# Redesigning an antibody Fv against a Vibrio PilZ domain protein

The target is a PilZ domain-containing protein from Vibrio.

Target sequence: MGHSISTQTRQYYRLRYPKTERPRIKAWGQQFPVTEISEKGLRLLFSSEVKVGRGTEVEGVVILSSGESVEIKGEVLRLDGAELVIKLAEGPSLKHMTAEQIRIRKKYPGFFDSIKTKNESNRQAD

Starting Fv, numbered sequentially along each chain: VH: EVQLLESGGGLVQPGGSLRLSCAASGFLLSDSDISWVRQAPGKGLEWVSAIWLGGGLTYYADSVKGRFTISRDNSKNTLYLQMNSLRAEDTAVYYCAKQGNNADYWGQGTLVTVSS VL: DIQMTQSPSSLSASVGDRVTITCRASQSVHPFLNWYQQKPGKAPKLLIYAAPNLVSGVPSRFSGSGSGTDFTLTISSLQPEDFATYYCQQIKSLPRLTFGQGTKVEIK

Here is the predicted structure of the unmutated complex.
């Protein structure tokens, strides 16, 4: 159905961090590098021997490049290579995401050109 | 080798103040998550305070909030717990603890006694 | 806040006995539940992290299990050095990484 909001695939920014600018998340008694973040999702490098599967609950705090802390809550969707994919029920706001993207784009002007295609394919409707 | 060494415990009157130190070696305190955990005589472990994510986050148990302040001095690689308005129920052995992926490190503890 | 309840609060056992200690969380923490051993006058020592994972160097007679809210520490054949107090700790819910109240294992 062509309902205005409910039929629209809601676009949200998926910010892929340059390796040297990855924030850290405190979760599960450990710190992990965050490789990608959005209002509704998070990817982290999972370097733990602990087995986590789909539906494992996560509560965490991310310190963004601005110095602001963002509380996150969500659940694991899958392990994708070394990255743990998390669906967020609570996460960064649009304002947080915009500020993060602007800051990274300013510091790394060409970075987003190389990852643009990946972000668009991740957003395609399933 | 990772080591943590607490100091600064002692006898203090109710309403008094005391500062505990936790000297760290074998790792950078600025990169670490460290907690203060206390244990009253004959009682269990109680989480007190933590400093996480390179100092970007500090937390306190409700029982000490407003009276205790966690801090660090990165140049000395030392964590502090400033304890003000001390009460008899603050009497405990105070540990600093670093928790990692599959290991933890604790100091030996320092005894704080709050008594008239 | 997640409340952690251990049972029993104490138990008496003989060398060679199988010992089981349980820990219940007020909400799901699986697998993020640690077990510690503490002897009198000493700091706690991590035995098991994130439910079943045995810390390197800890004897294989110690095992952890459980899911959701219910977790168990088992000592398959109690040794003289195992008489201690055992604590569970949840590490899922922030910021208060809560301990159980402890279980004292005493010689019979």
């Amino acid at each position: 159905m062509g309902h205005s909001i409910s039929t629209q695939t809601r676009q949200y920014y998926r910010l892929r961090y340059p390796k040297t600018e990855r924030p850290r998340i405190k979760a599960w008694g450990q710190q992990f590098p965050v490789t990608e973040i959005s209002e509704k999702g998070l990817r982290l490098l999972f370097s733990s021997e602990v087995k986590v599967g789909r539906g494992t609950e996560v509560e965490g705090v991310v310190i963004l490049s601005s110095g602001e802390s963002v509380e996150i809550k969500g659940e694991v969707l899958r392990l994708d290579g070394a990255e743990l994919v998390i669906k967020l029920a609570e996460g960064p706001s649009l304002k947080h995401m915009t500020a993060e993207q602007i800051r990274i784009r300013k510091k790394y002007p060409g970075f987003f050109d190389s990852i643009k295609t990946k972000n668009e394919s991740n957003r395609q409707a399933d | 080798e990772v080591q943590l060494l607490e100091s600064g415990g002692g006898l203090v009157q109710p309403g008094g103040s005391l500062r505990l130190s936790c000297a760290a070696s074998g790792f950078l305190l600025s990169d670490s998550d460290i907690s203060w955990v206390r244990q009253a005589p004959g009682k269990g472990l109680e989480w007190v305070s933590a400093i996480w994510l390179g100092g970007g986050l500090t937390y306190y148990a409700d029982s000490v909030k407003g009276r205790f302040t966690i801090s660090r001095d990165n140049s000395k690689n030392t964590l502090y717990l400033q304890m003000n308005s001390l009460r008899a129920e603050d009497t405990a052995v105070y540990y600093c603890a670093k928790q990692g992926n599959n290991a933890d490190y604790w100091g030996q503890g320092t005894l704080v006694t709050v008594s008239s | 806040d997640i409340q952690m309840t251990q049972s029993p609060s104490s138990l008496s056992a003989s060398v060679g006995d199988r010992v089981t200690i349980t820990c219940r969380a007020s909400q799901s923490v699986h697998p993020f539940l640690n077990w510690y051993q503490q002897k009198p006058g000493k700091a706690p020592k991590l035995l098991i992290y994130a439910a079943p994972n045995l810390v390197s160097g800890v004897p294989s007679r110690f095992s952890g299990s459980g899911s959701g809210t219910d977790f168990t520490l088992t000592i398959s054949s109690l040794q003289p050095e195992d008489f201690a107090t055992y604590y569970c700790q949840q590490i899922k819910s922030l910021p208060r990484l809560t301990f159980g109240q402890g279980t004292k294992v005493e010689i019979k």

Every structure and binding outcome here comes from computational prediction, not measurement.

## Round 1: heavy-chain Asp31→Glu, Leu53→Asp, Asn102→Ser; light-chain Phe32→Tyr

Next to the starting design, this variant is predicted to bind far worse. It has no reliable pose to inspect. Originally, Leu53 in CDR-H2 lies against target Arg24, Lys26, Gln31 and Ile63, and Phe32 in CDR-L1 against Trp28 and Val50, while Asp31 and Asn102 only graze the target. Making two hydrophobic contacts more polar may be costly, but the four substitutions cannot be separated.

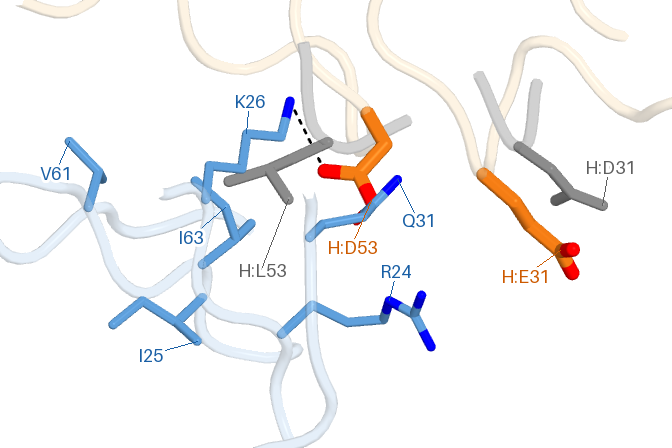
Heavy-chain Leu53→Asp and Asp31→Glu near target Arg24, Lys26, Gln31 and Ile63, with old side chains gray, new ones orange and target residues blue. Only one of the repeated predictions is pictured each time, with dashes for its possible hydrogen bonds; some don't hold up in repeat predictions, and the text doesn't count them.

## Round 2: light-chain Ile91→Leu

With this substitution, the Fv is expected to bind about as well as before. In CDR-L3, Ile91 rests on target Trp28, whereas leucine rests on Gly29, and light-chain Ser93 loses its hydrogen bond to target Glu59. The isomers seem to trade comparable contacts, and the starting sequence remains the working design.

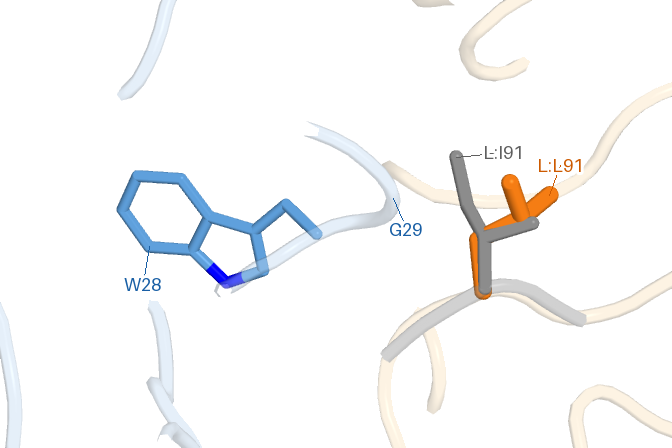
Light-chain Ile91→Leu beside target Trp28 and Gly29.

## Round 3: light-chain Ser93→Arg

Predicted binding moves downward with arginine here. Serine's hydrogen bond to target Glu59 becomes a salt bridge, and light-chain Leu94 gains contact with target Lys26. That looks favorable, so the contacts do not explain the loss. Ser93 stays.

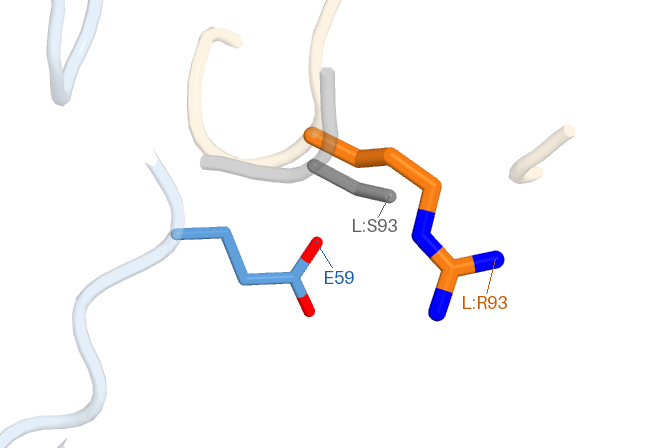
Light-chain Ser93→Arg beside target Glu59.

## Round 4: heavy-chain Leu53→Ser, Gly100→Ile, Asn101→Phe; light-chain Asn53→Asp

In this variant, the modelled association is far weaker than in the working design. No dependable pose emerges. Serine shrinks the broad Leu53 contact, while isoleucine and phenylalanine add bulk to CDR-H3 near target Gly29 and Gln30. Light-chain Asn53 only brushed target Val50. Lost packing or crowding could each contribute, and nothing is kept.

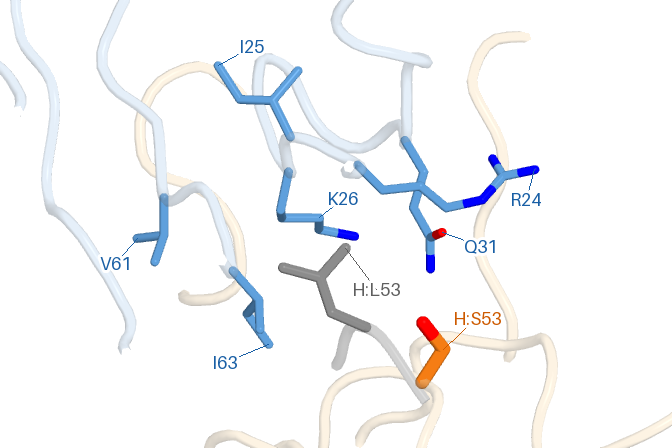
Heavy-chain Leu53→Ser, laid onto the earlier design's pose, near target Arg24, Lys26, Gln31 and Ile63.

## Round 5: light-chain Ser93→Tyr

This substitution seems to hurt predicted binding badly. Tyrosine hardly reaches target Glu59, serine's hydrogen-bond partner, and the pose shifts, with light-chain Leu94 again meeting target Lys26. Together with the arginine result, this suggests little tolerance for a large side chain, so serine remains.

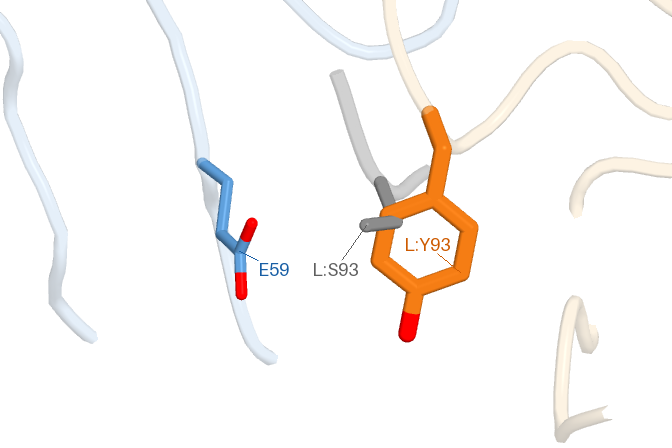
Light-chain Ser93→Tyr beside target Glu59.

## Round 6: heavy-chain Leu53→Phe, Gly100→Asp; light-chain Ile91→Leu, Arg96→Tyr

With these four substitutions, the complex is predicted to be more stable, and the variant becomes the working design.

The clearest difference is in CDR-L3. Arg96 had no persistent contact, whereas Tyr96 lies along target Lys26, Ala27, Trp28 and Gly29 and hydrogen-bonds to the backbone of Lys26 and Glu59. Tyrosine suits such a site, offering a flat ring for packing and a hydroxyl for exposed backbone.

Phe53 retains target Arg24, Gln31 and Ile63 but gives up Lys26, Leu91 sits on Trp28, and Asp100 makes no lasting contact. Heavy-chain Trp52 and light-chain Leu94 both gain target Val61, while a few contacts go, including the Ser93 hydrogen bond. Tyr96 is a tempting explanation, but this round cannot apportion credit.

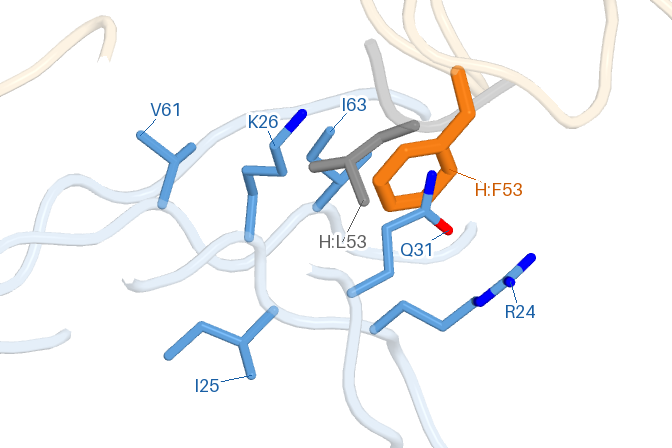
Heavy-chain Leu53→Phe near target Arg24, Lys26, Gln31 and Ile63.

## Round 7: heavy-chain Asp31→Glu, Asp33→Gln, Phe53→Trp; light-chain Phe32→Ile

Compared with the working design, this variant is predicted to bind far worse. Its placement is uncertain. In CDR-H1, Asp33 had a salt bridge to target Lys26 and a hydrogen bond to Gln31, and neutral glutamine cannot supply the former. Tryptophan enlarges position 53, and isoleucine removes the ring contacting target Trp28, Val50 and Val52. No single cause stands out, and all four are dropped.

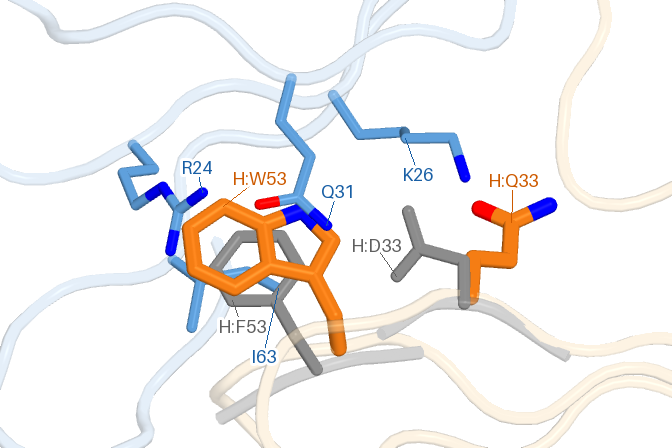
Heavy-chain Phe53→Trp and Asp33→Gln, laid onto the earlier design's pose, near target Arg24, Lys26, Gln31 and Ile63.

## Round 8: light-chain Leu94→Phe

With phenylalanine here, the Fv is expected to bind much less well. Leucine contacts target Glu59 and Val61; the ring adds Gly60, Glu71 and a backbone hydrogen bond to Glu59. However, light-chain Phe32, Tyr49 and Leu91 lose their packing on target Val50, Glu49 and Trp28, respectively. The local gain may unseat the rest of the light chain, and Leu94 stays.

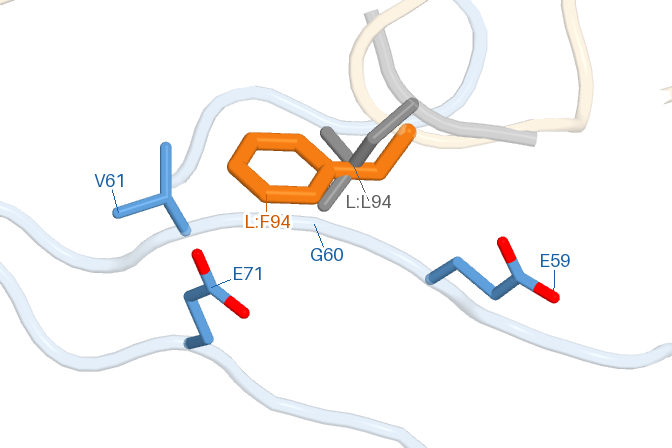
Light-chain Leu94→Phe near target Glu59, Gly60, Val61 and Glu71.

## Round 9: light-chain Pro31→Leu

Computed binding falls steeply after this substitution. Proline skims target Val50, Lys51, Val52 and Thr56. Leucine settles on Val50, but light-chain framework residue Tyr49 stops packing on both Val50 and Glu49. Leucine may compete for that surface, or proline may hold CDR-L1 in shape. Proline is retained.

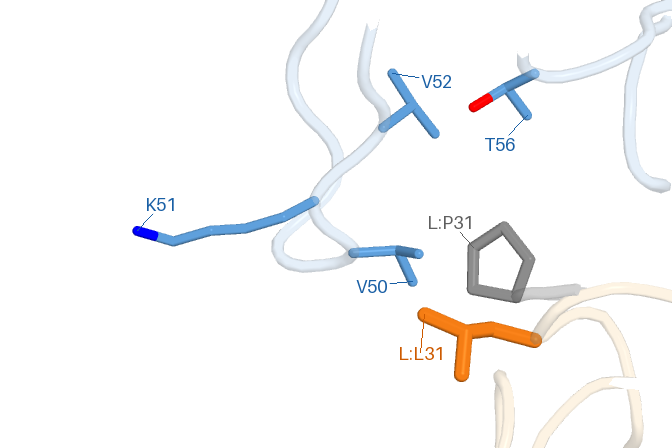
Light-chain Pro31→Leu near target Val50, Lys51, Val52 and Thr56.

## Round 10: heavy-chain Asn101→Leu

In this variant, the predicted association is stronger than in the working design, which it replaces. Asparagine packed on target Gln30 and hydrogen-bonded to Gln30 and Ser48. Leucine gives up those bonds but bridges Gln30 and Val50. Heavy-chain Asp33 also regains packing on target Gln31, and Leu57 gains Ile63 and Ser69. Covering the hydrophobic valine appears to be worth more than polar bonds that water could also satisfy.

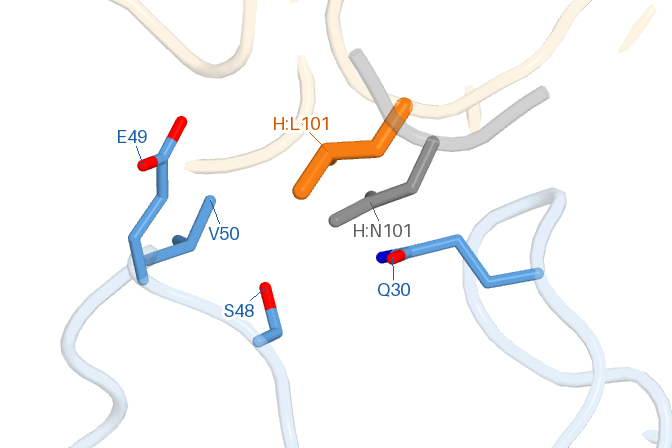
Heavy-chain Asn101→Leu near target Gln30, Ser48, Glu49 and Val50.

## Round 11: heavy-chain Trp52→Phe; light-chain Lys92→Phe, Ser93→Arg, Leu94→Phe

This set seems to hurt predicted binding. Phe52 keeps tryptophan's contacts with target Lys26 and Val61. The salt bridges to target Glu57 and Glu59 pass from Lys92 to Arg93, while Phe92 reaches Trp28 and Thr56, and Phe94 reaches Lys26. Meanwhile, light-chain Leu91 leaves target Trp28, and Tyr96 loses its hydrogen bond to the Lys26 backbone. The new contacts may come at the expense of better ones, and the set is discarded.

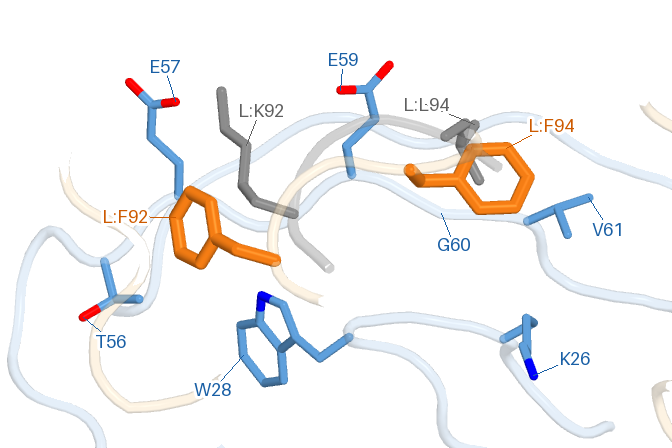
Light-chain Leu94→Phe and Lys92→Phe near target Lys26, Trp28, Glu57, Glu59 and Val61.

## Round 12: light-chain Leu91→Ile

With isoleucine restored, the modelled complex is far less stable. Both isomers contact target Trp28, but now light-chain Tyr96 loses Trp28 and Leu94 loses Glu59, although Ser93 recovers its hydrogen bond. Since the swap made little difference in round 2, the preference seems to depend on context, perhaps because beta-branched isoleucine fits poorly alongside Tyr96. Leucine stays.

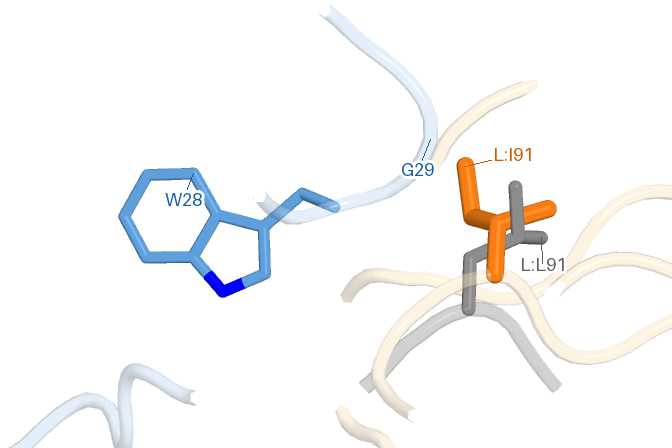
Light-chain Leu91→Ile beside target Trp28 and Gly29.

## Round 13: light-chain Leu91→Asn

Next to the working design, the asparagine variant is predicted to bind far worse and is set aside. No trustworthy pose is found. Asparagine is close to leucine in shape, but its polar amide is probably a poor replacement against target Trp28.

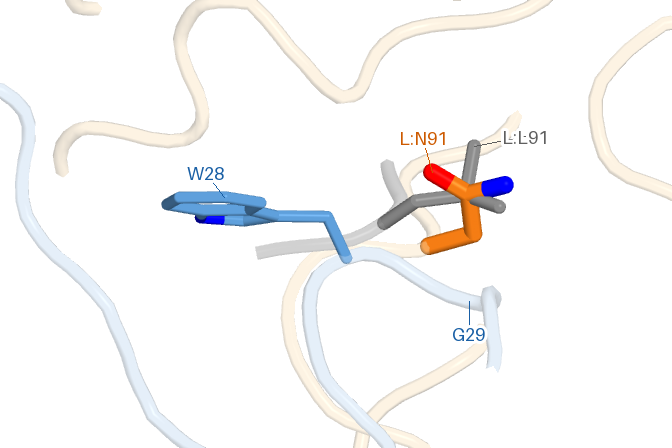
Light-chain Leu91→Asn, laid onto the earlier design's pose, beside target Trp28 and Gly29.

## Round 14: light-chain Lys92→Phe

With this substitution alone, the Fv is expected to bind much more weakly. Phenylalanine still rests on target Glu57, but the salt bridges to Glu57 and Glu59 vanish, and heavy-chain Leu57 loses target Val61, Ile63 and Ser69. The acidic pair seems to need a positive partner, which Arg93 may have partly supplied in round 11. Lys92 stays.

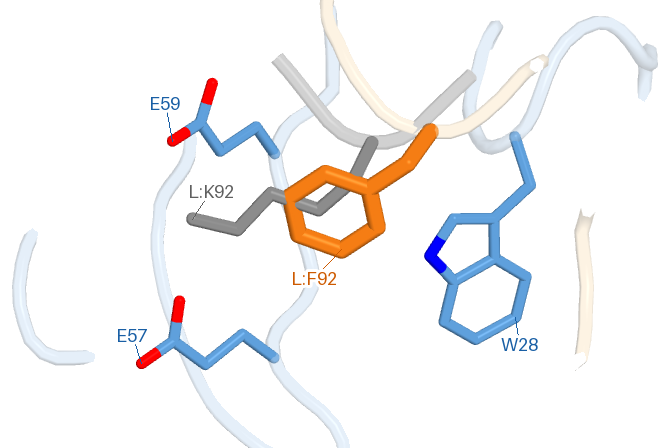
Light-chain Lys92→Phe near target Trp28, Glu57 and Glu59.

## Round 15: heavy-chain Phe53→Tyr, Leu101→Pro; light-chain Phe32→Asn, Tyr96→Phe

Predicted binding drops sharply with this combination. There is no credible pose. Phe96 lacks the hydroxyl available for hydrogen bonds to the target backbone, Asn32 removes a ring from target Trp28, Pro101 constrains CDR-H3, and Tyr53 adds a hydroxyl near target Ile63. Any could contribute, and none is kept.

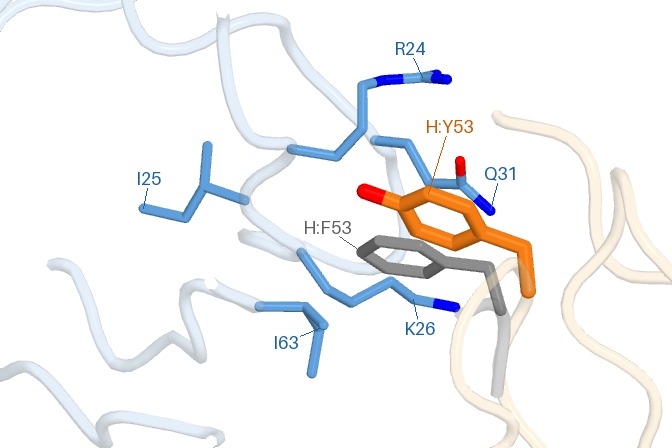
Heavy-chain Phe53→Tyr, laid onto the earlier design's pose, near target Arg24, Gln31 and Ile63.

## Round 16: heavy-chain Leu101→Asp

In the aspartate variant, the computed association is far weaker than in the working design. Aspartate only grazes target Gln30 and leaves Val50, while heavy-chain Asn102 and light-chain Tyr49 both lose contacts with target Glu49. Lost hydrophobic cover and repulsion from Glu49 would fit the order at this position: leucine, then asparagine, then aspartate. Leucine remains.

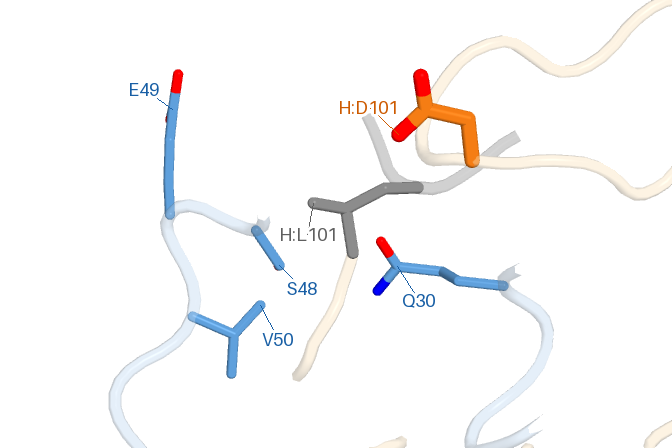
Heavy-chain Leu101→Asp near target Gln30, Ser48, Glu49 and Val50.

## What the target wants from a binder

The best design is that of round 10, with heavy-chain Phe53, Asp100 and Leu101 and light-chain Leu91 and Tyr96. It is predicted to bind better than the start, with a confidently modelled interface.

Final sequence: VH: EVQLLESGGGLVQPGGSLRLSCAASGFLLSDSDISWVRQAPGKGLEWVSAIWFGGGLTYYADSVKGRFTISRDNSKNTLYLQMNSLRAEDTAVYYCAKQDLNADYWGQGTLVTVSS VL: DIQMTQSPSSLSASVGDRVTITCRASQSVHPFLNWYQQKPGKAPKLLIYAAPNLVSGVPSRFSGSGSGTDFTLTISSLQPEDFATYYCQQLKSLPYLTFGQGTKVEIK

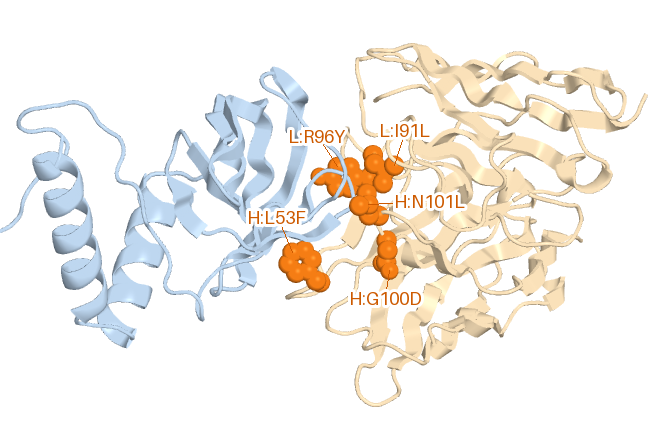
The final complex, with the target pale blue, the binder pale orange and side chains that differ from the start as orange spheres.

The predictions favor hydrophobic cover for target Trp28 and Val50, from light-chain Phe32, Tyr49 and Leu91 and heavy-chain Leu101, and a positive charge at light-chain 92 for target Glu57 and Glu59. Single substitutions support Leu91, Lys92 and Leu101 directly.

The favored design also sets light-chain Tyr96 along target Lys26 to Gly29, pairs heavy-chain Asp33 with target Lys26, and spreads heavy-chain Trp52, Phe53 and Leu57 over the face bearing target Val61 and Ile63. None of these binder positions was varied alone, so their individual roles are less certain.

The predictions argue against aspartate at heavy-chain 101 and, in the light chain, against asparagine or isoleucine at 91 in the final context, large residues at 93, phenylalanine at 92 or 94, and leucine in place of Pro31. Above all, they favor new contacts that leave the neighbouring ones intact.